Biochemist: Our target is a dipeptidase from Actinomycetes, paired with a 66-residue minibinder.

Target sequence: MSAPRVTGVPVDEREDDPAPLVDATGFHPRLGVDDREDDGSGARPHRHLRRPVLERLADAADALPGDLRLVLVEGWRRPSLQRTIFERYRDELGAADPARTAEELHHLAARHISPPEVAPHPAGTAVDVLLTTPEGIELDVACPINATPEESGGRCYTDHPDVGGEARLLRVELGRALAGAGFVNYPTEWWHWSYGDRYWARATGAPHARYGTVLDLPE

Starting binder: MSEYAQRIRRMLSHFMTEEELDKLDYDEVERLILEAIETGSLEVKFKVYDILEKAAGEPIPPALQF

Co-folded model of the target and the binder:
Amino acid sequence: MSAPRVTGVPVDEREDDPAPLVDATGFHPRLGVDDREDDGSGARPHRHLRRPVLERLADAADALPGDLRLVLVEGWRRPSLQRTIFERYRDELGAADPARTAEELHHLAARHISPPEVAPHPAGTAVDVLLTTPEGIELDVACPINATPEESGGRCYTDHPDVGGEARLLRVELGRALAGAGFVNYPTEWWHWSYGDRYWARATGAPHARYGTVLDLPE
Amino acid sequence: MSEYAQRIRRMLSHFMTEEELDKLDYDEVERLILEAIETGSLEVKFKVYDILEKAAGEPIPPALQF
């Protein structure tokens, strides 16, 4: 049997170490955090990652050339926020075509936005990252983080052929560092990398994800 | 097949098996993906998704941020 699609990959939490969410702030001198995804609660969920994932992200930061810094933009995302994003999109599709059933709308929405039960950010395992100079100036990799294909002319795709010159070299260095630390890339998003979740298991051929959804920050 | 279509195939290999990928008409898939990028049209994106799901025999989320 071939490996299941991402949504069908089981999680084997009984075999994995406890892997608490940890605030990435100050974890490593070459790894920064960016607050553009701050939800305003004071808890700063976007700065958090499962500890083994954060340790690997720090390894990636160390592997970059000395004139580059790795910056975490979004790590853990509350499952409730993921559900809100999914449901908002589903409802927009429903408004555009009222004849669709609830089952059809769920299916279409899931093409673009994973529901929280299988989405990687709520597992604390996915990282949205960018590169800066040592001074903190964001480097241009041919499109901004989170750009859609239509906004970027397809340049959000990690290997899009129109990404050339220094932007291509920067993406290659980012990818070498993250892949060397065990992350896999989501190929339609140059910034999105993960380790130990369902997508990682599917991409690597592992029979199980190591980590599943985390419902809340440790307090 | 064009260089762009080869890159499309490589990207899709993260989500689809070689047998599934061999079913695709890459001239048509490339044309639709480029149109989706240019226009942002959901109708065009859904055509791409339908082609991919037919080849796979099941949904391929979120392969479809094209």

What does the site look like?

Structural biologist: The structures are predicted, and every binding outcome is computed from them rather than measured. Binder helix 1 lies against target D159 to P161, P187 and Y199. Helix 3 meets the target stretch from P149 to Y157, and helix 4 covers target L93, H107, L108, R111 and H112. Salt bridges reach target R5, R111 and E150.

Biochemist: What consequence does the first round, F15Y/I37Y, have for binding?

Structural biologist: Predicted binding becomes much weaker. Binder F15 rests on target Y199, and binder I37 fits against target P149, G153, G154 and Y157. One mutation adds a hydroxyl and the other a bulky ring. The variant can't be placed reliably, and this pair alone doesn't tell us which is responsible.

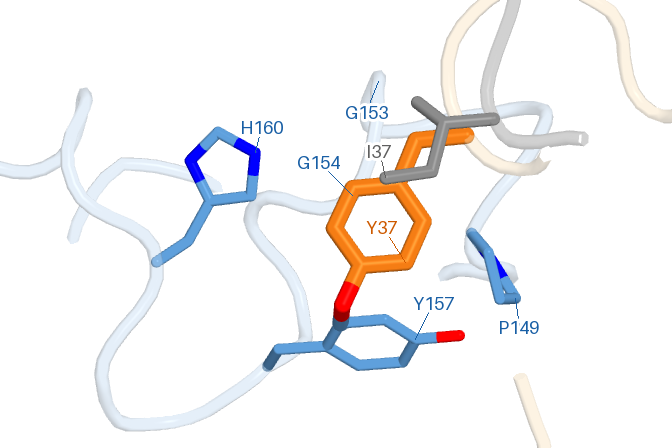
I37Y beside target P149, G153, G154 and Y157, with the old side chain gray, the new one orange and target residues blue. These views use one predicted model apiece and draw its polar contacts as dashes; the text counts only contacts that most of the models share.

Biochemist: What do you predict for target engagement with Y49R/L64E?

Structural biologist: Probably far weaker engagement than the start. Binder Y49 lies against target R111 and H112 and hydrogen-bonds to the histidine, while binder L64 only grazes R111. No dependable pose emerges for the variant. Replacing a ring with a positive charge beside target R111 could be costly, but L64E may contribute too.

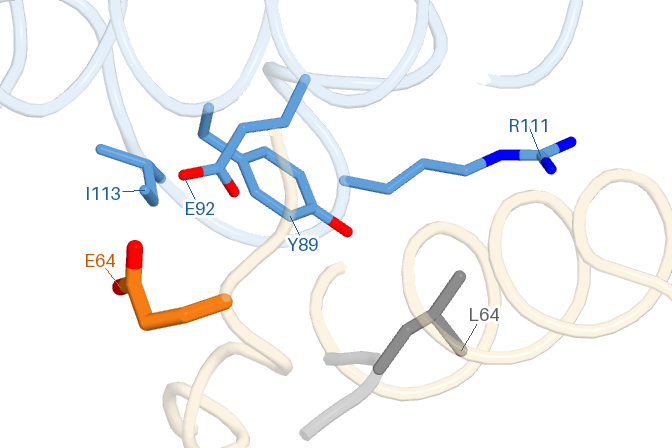
L64E, laid onto the earlier design's pose, with target Y89, E92, R111 and I113.

Biochemist: Does A63I weaken or strengthen the association?

Structural biologist: Neither, in the prediction, so we keep the start. In the binder's tail, A63 scarcely reaches target Y186 and T188. Isoleucine settles against T188 and makes a backbone hydrogen bond to target Y157. Elsewhere, binder P61 gains packing on target Y186 while binder Q65 loses its bond to target H112, so gains and losses may cancel.

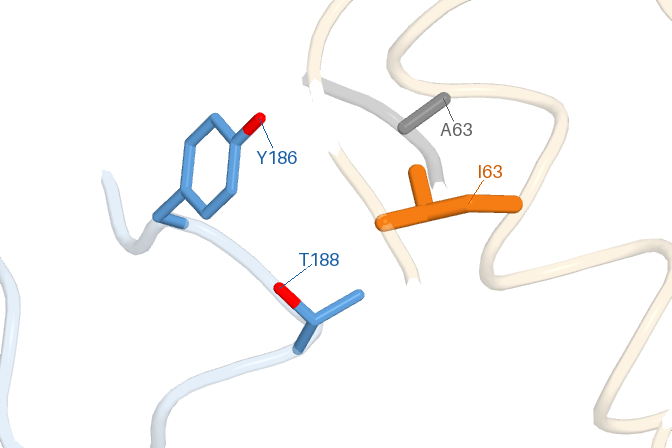
A63I with target Y186 and T188.

Biochemist: Would you expect A36V to help the binder engage?

Structural biologist: No, it is expected to hinder engagement severely. Binder A36, on helix 3, just brushes target E150, and the valine variant has no trustworthy placement. A beta-branched residue suits a helix less well and needs more room, but the contacts alone don't explain so large a drop.

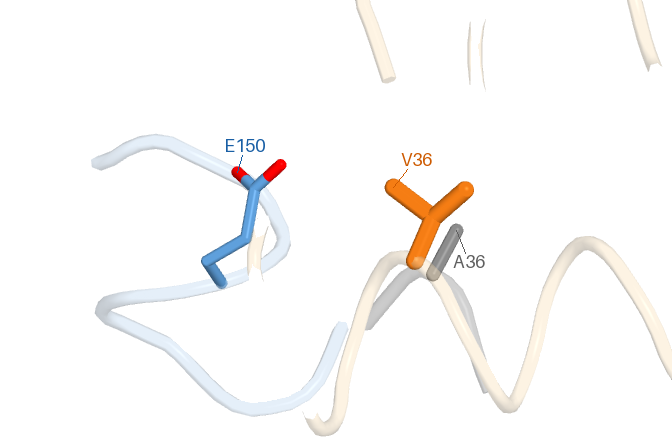
A36V with target E150.

Biochemist: Is G40Y good or bad news for binding?

Structural biologist: Bad news: predicted binding suffers greatly. Binder G40 sits in a loop, in marginal contact with target E150, and with tyrosine the pose becomes uncertain. The loop may need glycine's backbone freedom, or it may lack space for a ring.

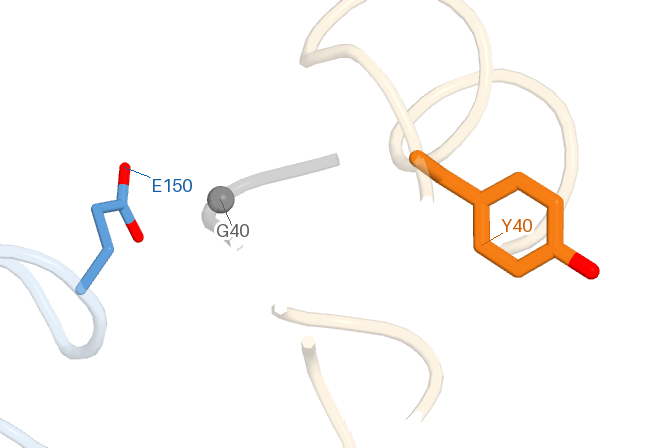
G40Y, laid onto the earlier design's pose, with target E150.

Biochemist: What does I37Y do to binding on its own?

Structural biologist: Modelled binding becomes much weaker, again without a reliable pose. Binder I37 nestles against target G153 and G154, where the absence of side chains allows a close approach, and I infer that tyrosine is too long for that fit. This mutation could account for the first round, which leaves the effect of F15Y unknown.

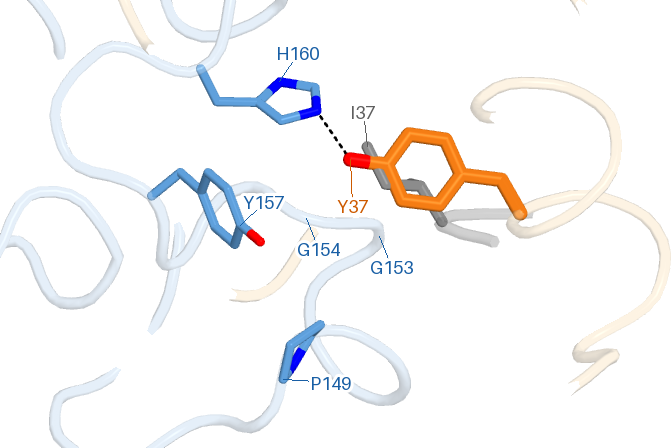
I37Y with target P149, G153, G154, Y157 and H160.

Biochemist: What's your prediction for E20P/P61T?

Structural biologist: Probably much weaker engagement. Binder E20 forms a salt bridge with target R5, while binder P61 has no consistent partner. The new contacts can't be read with confidence. Proline removes the charge and could disturb helix 2, and threonine could loosen the tail, but we can't separate those effects.

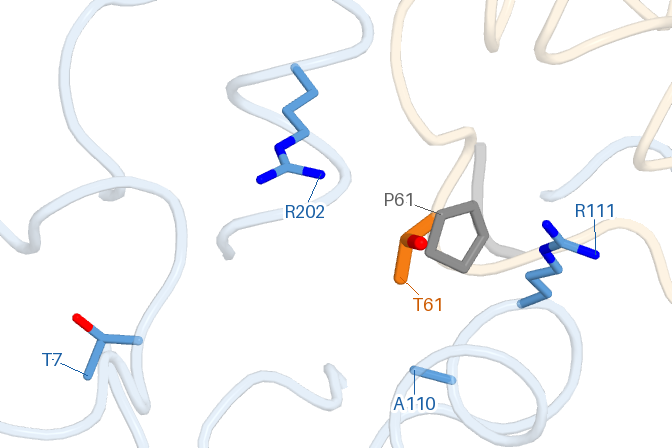
P61T with target T7, A110, R111 and R202.

Biochemist: Does E53D/P62I strengthen or weaken the association?

Structural biologist: It is predicted to weaken it greatly, so the start remains the best design so far. Binder D53 keeps glutamate's hydrogen bond to target H107 and salt bridge to R111. Binder P62 skims target R111, H112 and S114, whereas isoleucine leans on target V6. Binder D50 also loses its bridge to R111. The shorter acid or the missing proline might unsettle that patch.

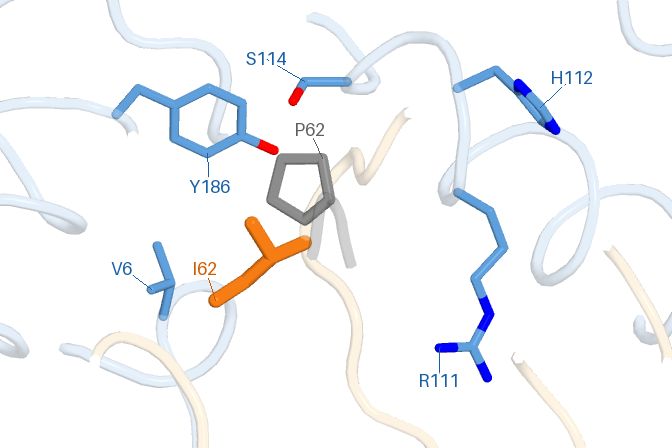
P62I with target V6, R111, H112, S114 and Y186.

Biochemist: Would you expect A63I/F66R to help?

Structural biologist: Yes, it is predicted to help a great deal, and both mutations carry forward. Binder I63 again contacts target Y157 and T188. Binder F66 grazes target P149 and Y157, while arginine lies loosely by target Y89, H112 and T148. Binder K45 gains packing on target H112, and binder Q65 a hydrogen bond to target T188. Since A63I alone changes little, F66R makes the difference, at least alongside I63, though its own light contacts don't explain why.

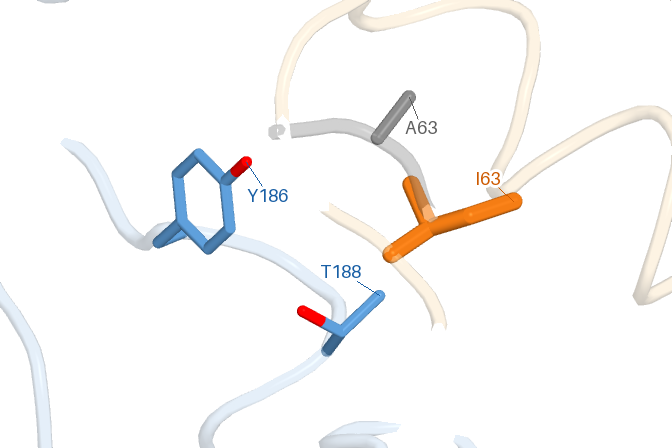
A63I with target Y186 and T188.

Biochemist: Is R7W good or bad news?

Structural biologist: Good news: predicted binding rises, and this becomes the best design so far. Binder R7 hydrogen-bonds to the backbone of target D159 and touches P161. Tryptophan keeps both interactions and spreads across target Y157, D159 and H160. Its broad ring seems to suit this loop while still offering a hydrogen-bond donor. Nearby, binder M11 shifts from target P187 to Y157.

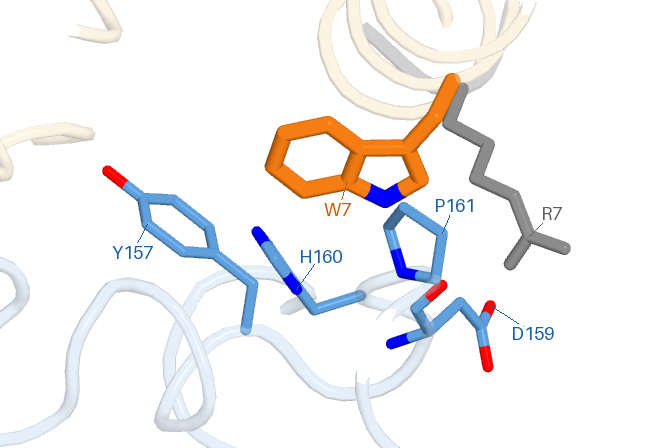
R7W with target Y157, D159, H160 and P161.

Biochemist: What consequence does E58W have?

Structural biologist: Essentially none for predicted binding, so it isn't kept. Binder E58 both lies against target R5 and pairs with its charge, while tryptophan retains only the packing. Either that salt bridge matters little or a ring against arginine compensates.

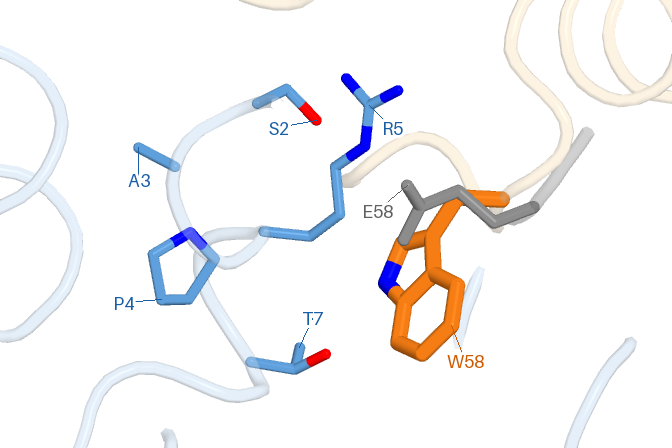
E58W with target S2, A3, P4, R5 and T7.

Biochemist: What do you predict for E20W/G40H?

Structural biologist: Probably far weaker engagement than the best design so far. Binder position 20 loses its bridge to target R5, and tryptophan finds no steady partner. Binder H40 presses on target E150, which glycine hardly reaches, so the added contact doesn't rescue the variant. Both positions have been changed in poor variants before, and either could be responsible.

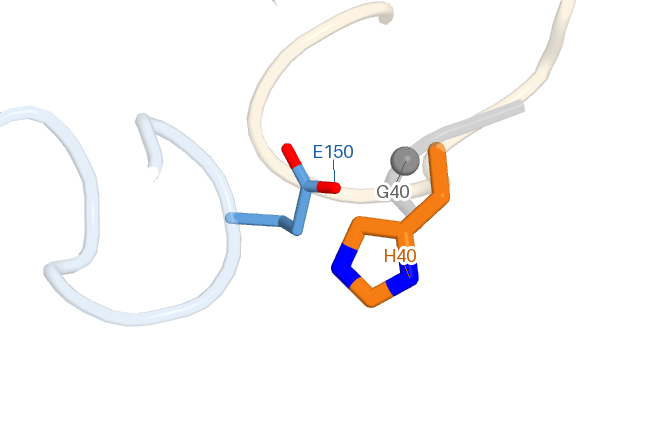
G40H with target E150.

Biochemist: Does F46D/P62F weaken or strengthen the association?

Structural biologist: Neither, as modelled, and we leave it behind. Binder F46 covers target L93, L108, R111 and H112, and aspartate trades that for a salt bridge to R111. Binder P62 by now rests on target R111 and H112. Phenylalanine extends that packing to target I113, S114 and Y186, so a ring gained in the tail may offset the ring lost from helix 4.

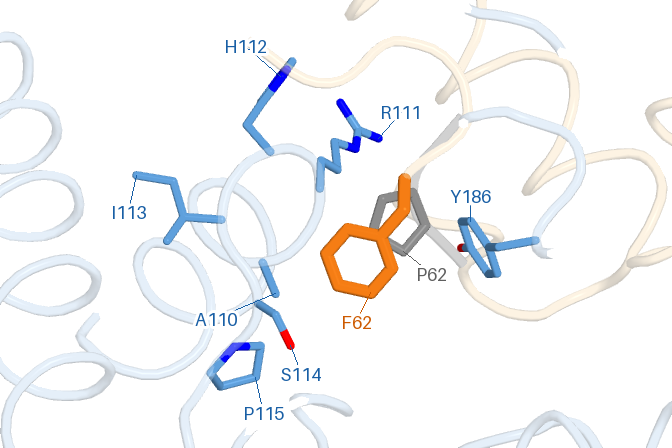
P62F with target R111, H112, I113, S114 and Y186.

Biochemist: Would you expect W7V/P61M to help?

Structural biologist: No, it is expected to hinder engagement. Binder V7 still touches target D159 and P161, but loses tryptophan's hydrogen bond and its reach to Y157 and H160. Binder M61 meets target V6 and Y186 just as proline does. That points toward the smaller side chain at position 7, although the pair doesn't isolate it.

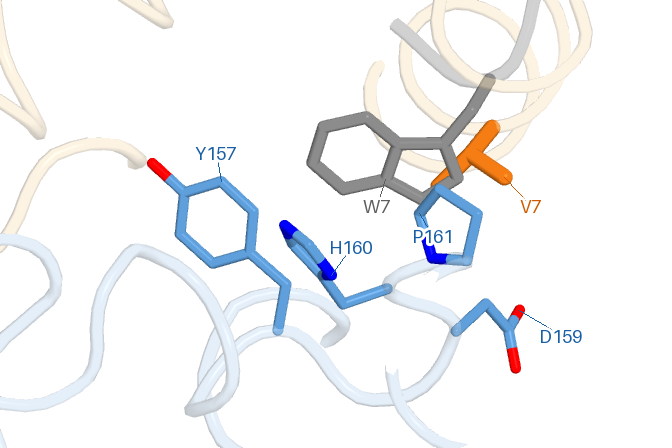
W7V with target Y157, D159, H160 and P161.

Biochemist: Is M11L good or bad news?

Structural biologist: Neutral news for predicted binding, so methionine stays. Leucine keeps the contact with target Y157 and adds P187, suggesting that either nonpolar side chain serves. Binder W7 loses its hydrogen bond to target D159 at no evident cost, so its packing may matter more than that bond.

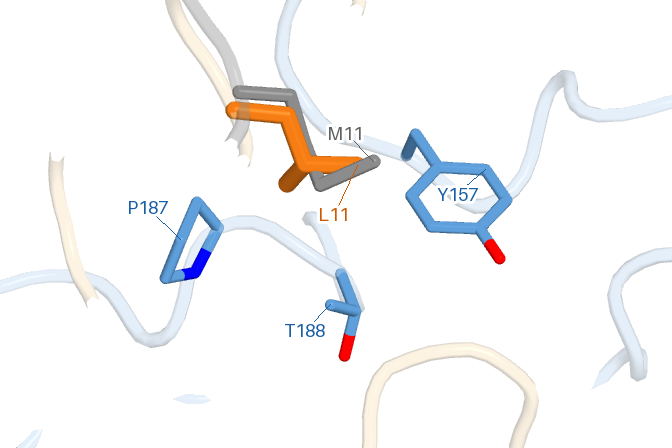
M11L with target Y157, P187 and T188.

Biochemist: What consequence does P61R have?

Structural biologist: Computed binding is about unchanged, and proline stays. Arginine preserves the packing on target V6 and Y186, adds Y199 and hydrogen-bonds to the backbone of V6. Binder F15 meanwhile loses its contact with Y199, which may cancel the gain.

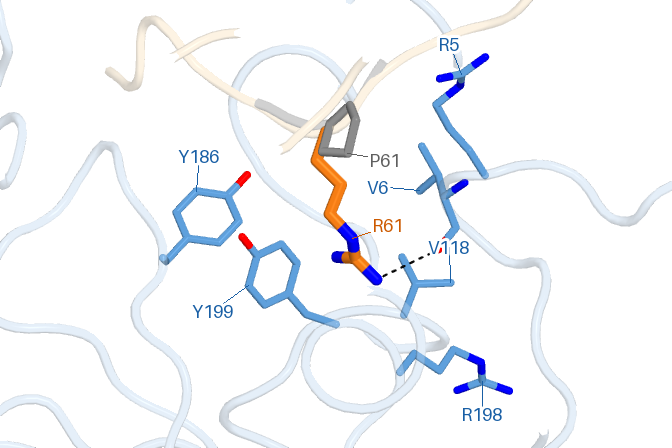
P61R with target R5, V6, Y186 and Y199.

Biochemist: Which design comes out best overall?

Structural biologist: The one carrying R7W/A63I/F66R: MSEYAQWIRRMLSHFMTEEELDKLDYDEVERLILEAIETGSLEVKFKVYDILEKAAGEPIPPILQR

It is predicted to bind far better than the start, with a confidently modelled interface. In this complex, binder R66 rests on target Y89 and forms a salt bridge with E92, a possible reason for its benefit.

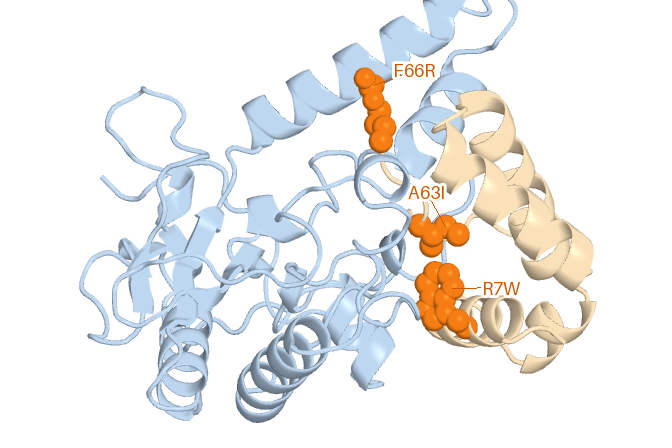
The whole final complex, with the target pale blue, the binder pale orange and the R7W/A63I/F66R side chains as orange spheres.

Biochemist: So what does this target want from a binder?

Structural biologist: The predictions favor a broad aromatic at binder position 7 over target Y157 to P161, a compact hydrophobic residue at 37 against target G153 and G154, and arginine at 66 near target E92, alongside isoleucine at 63. On helix 4, the favored design surrounds target R111 with the rings of binder F46 and Y49 and the acids D50 and E53, though F46D is tolerated together with P62F. Binder F15 covers target Y186 to T188 and Y199, while binder E20 and K45 pair with target R5 and E150, respectively.

Binder positions 11, 58 and 61 allow some variation. The predictions argue against tyrosine at 37, valine at 36 and a ring in place of G40. They also counsel caution in changing binder E20, Y49 or E53, although that evidence comes only from paired mutations.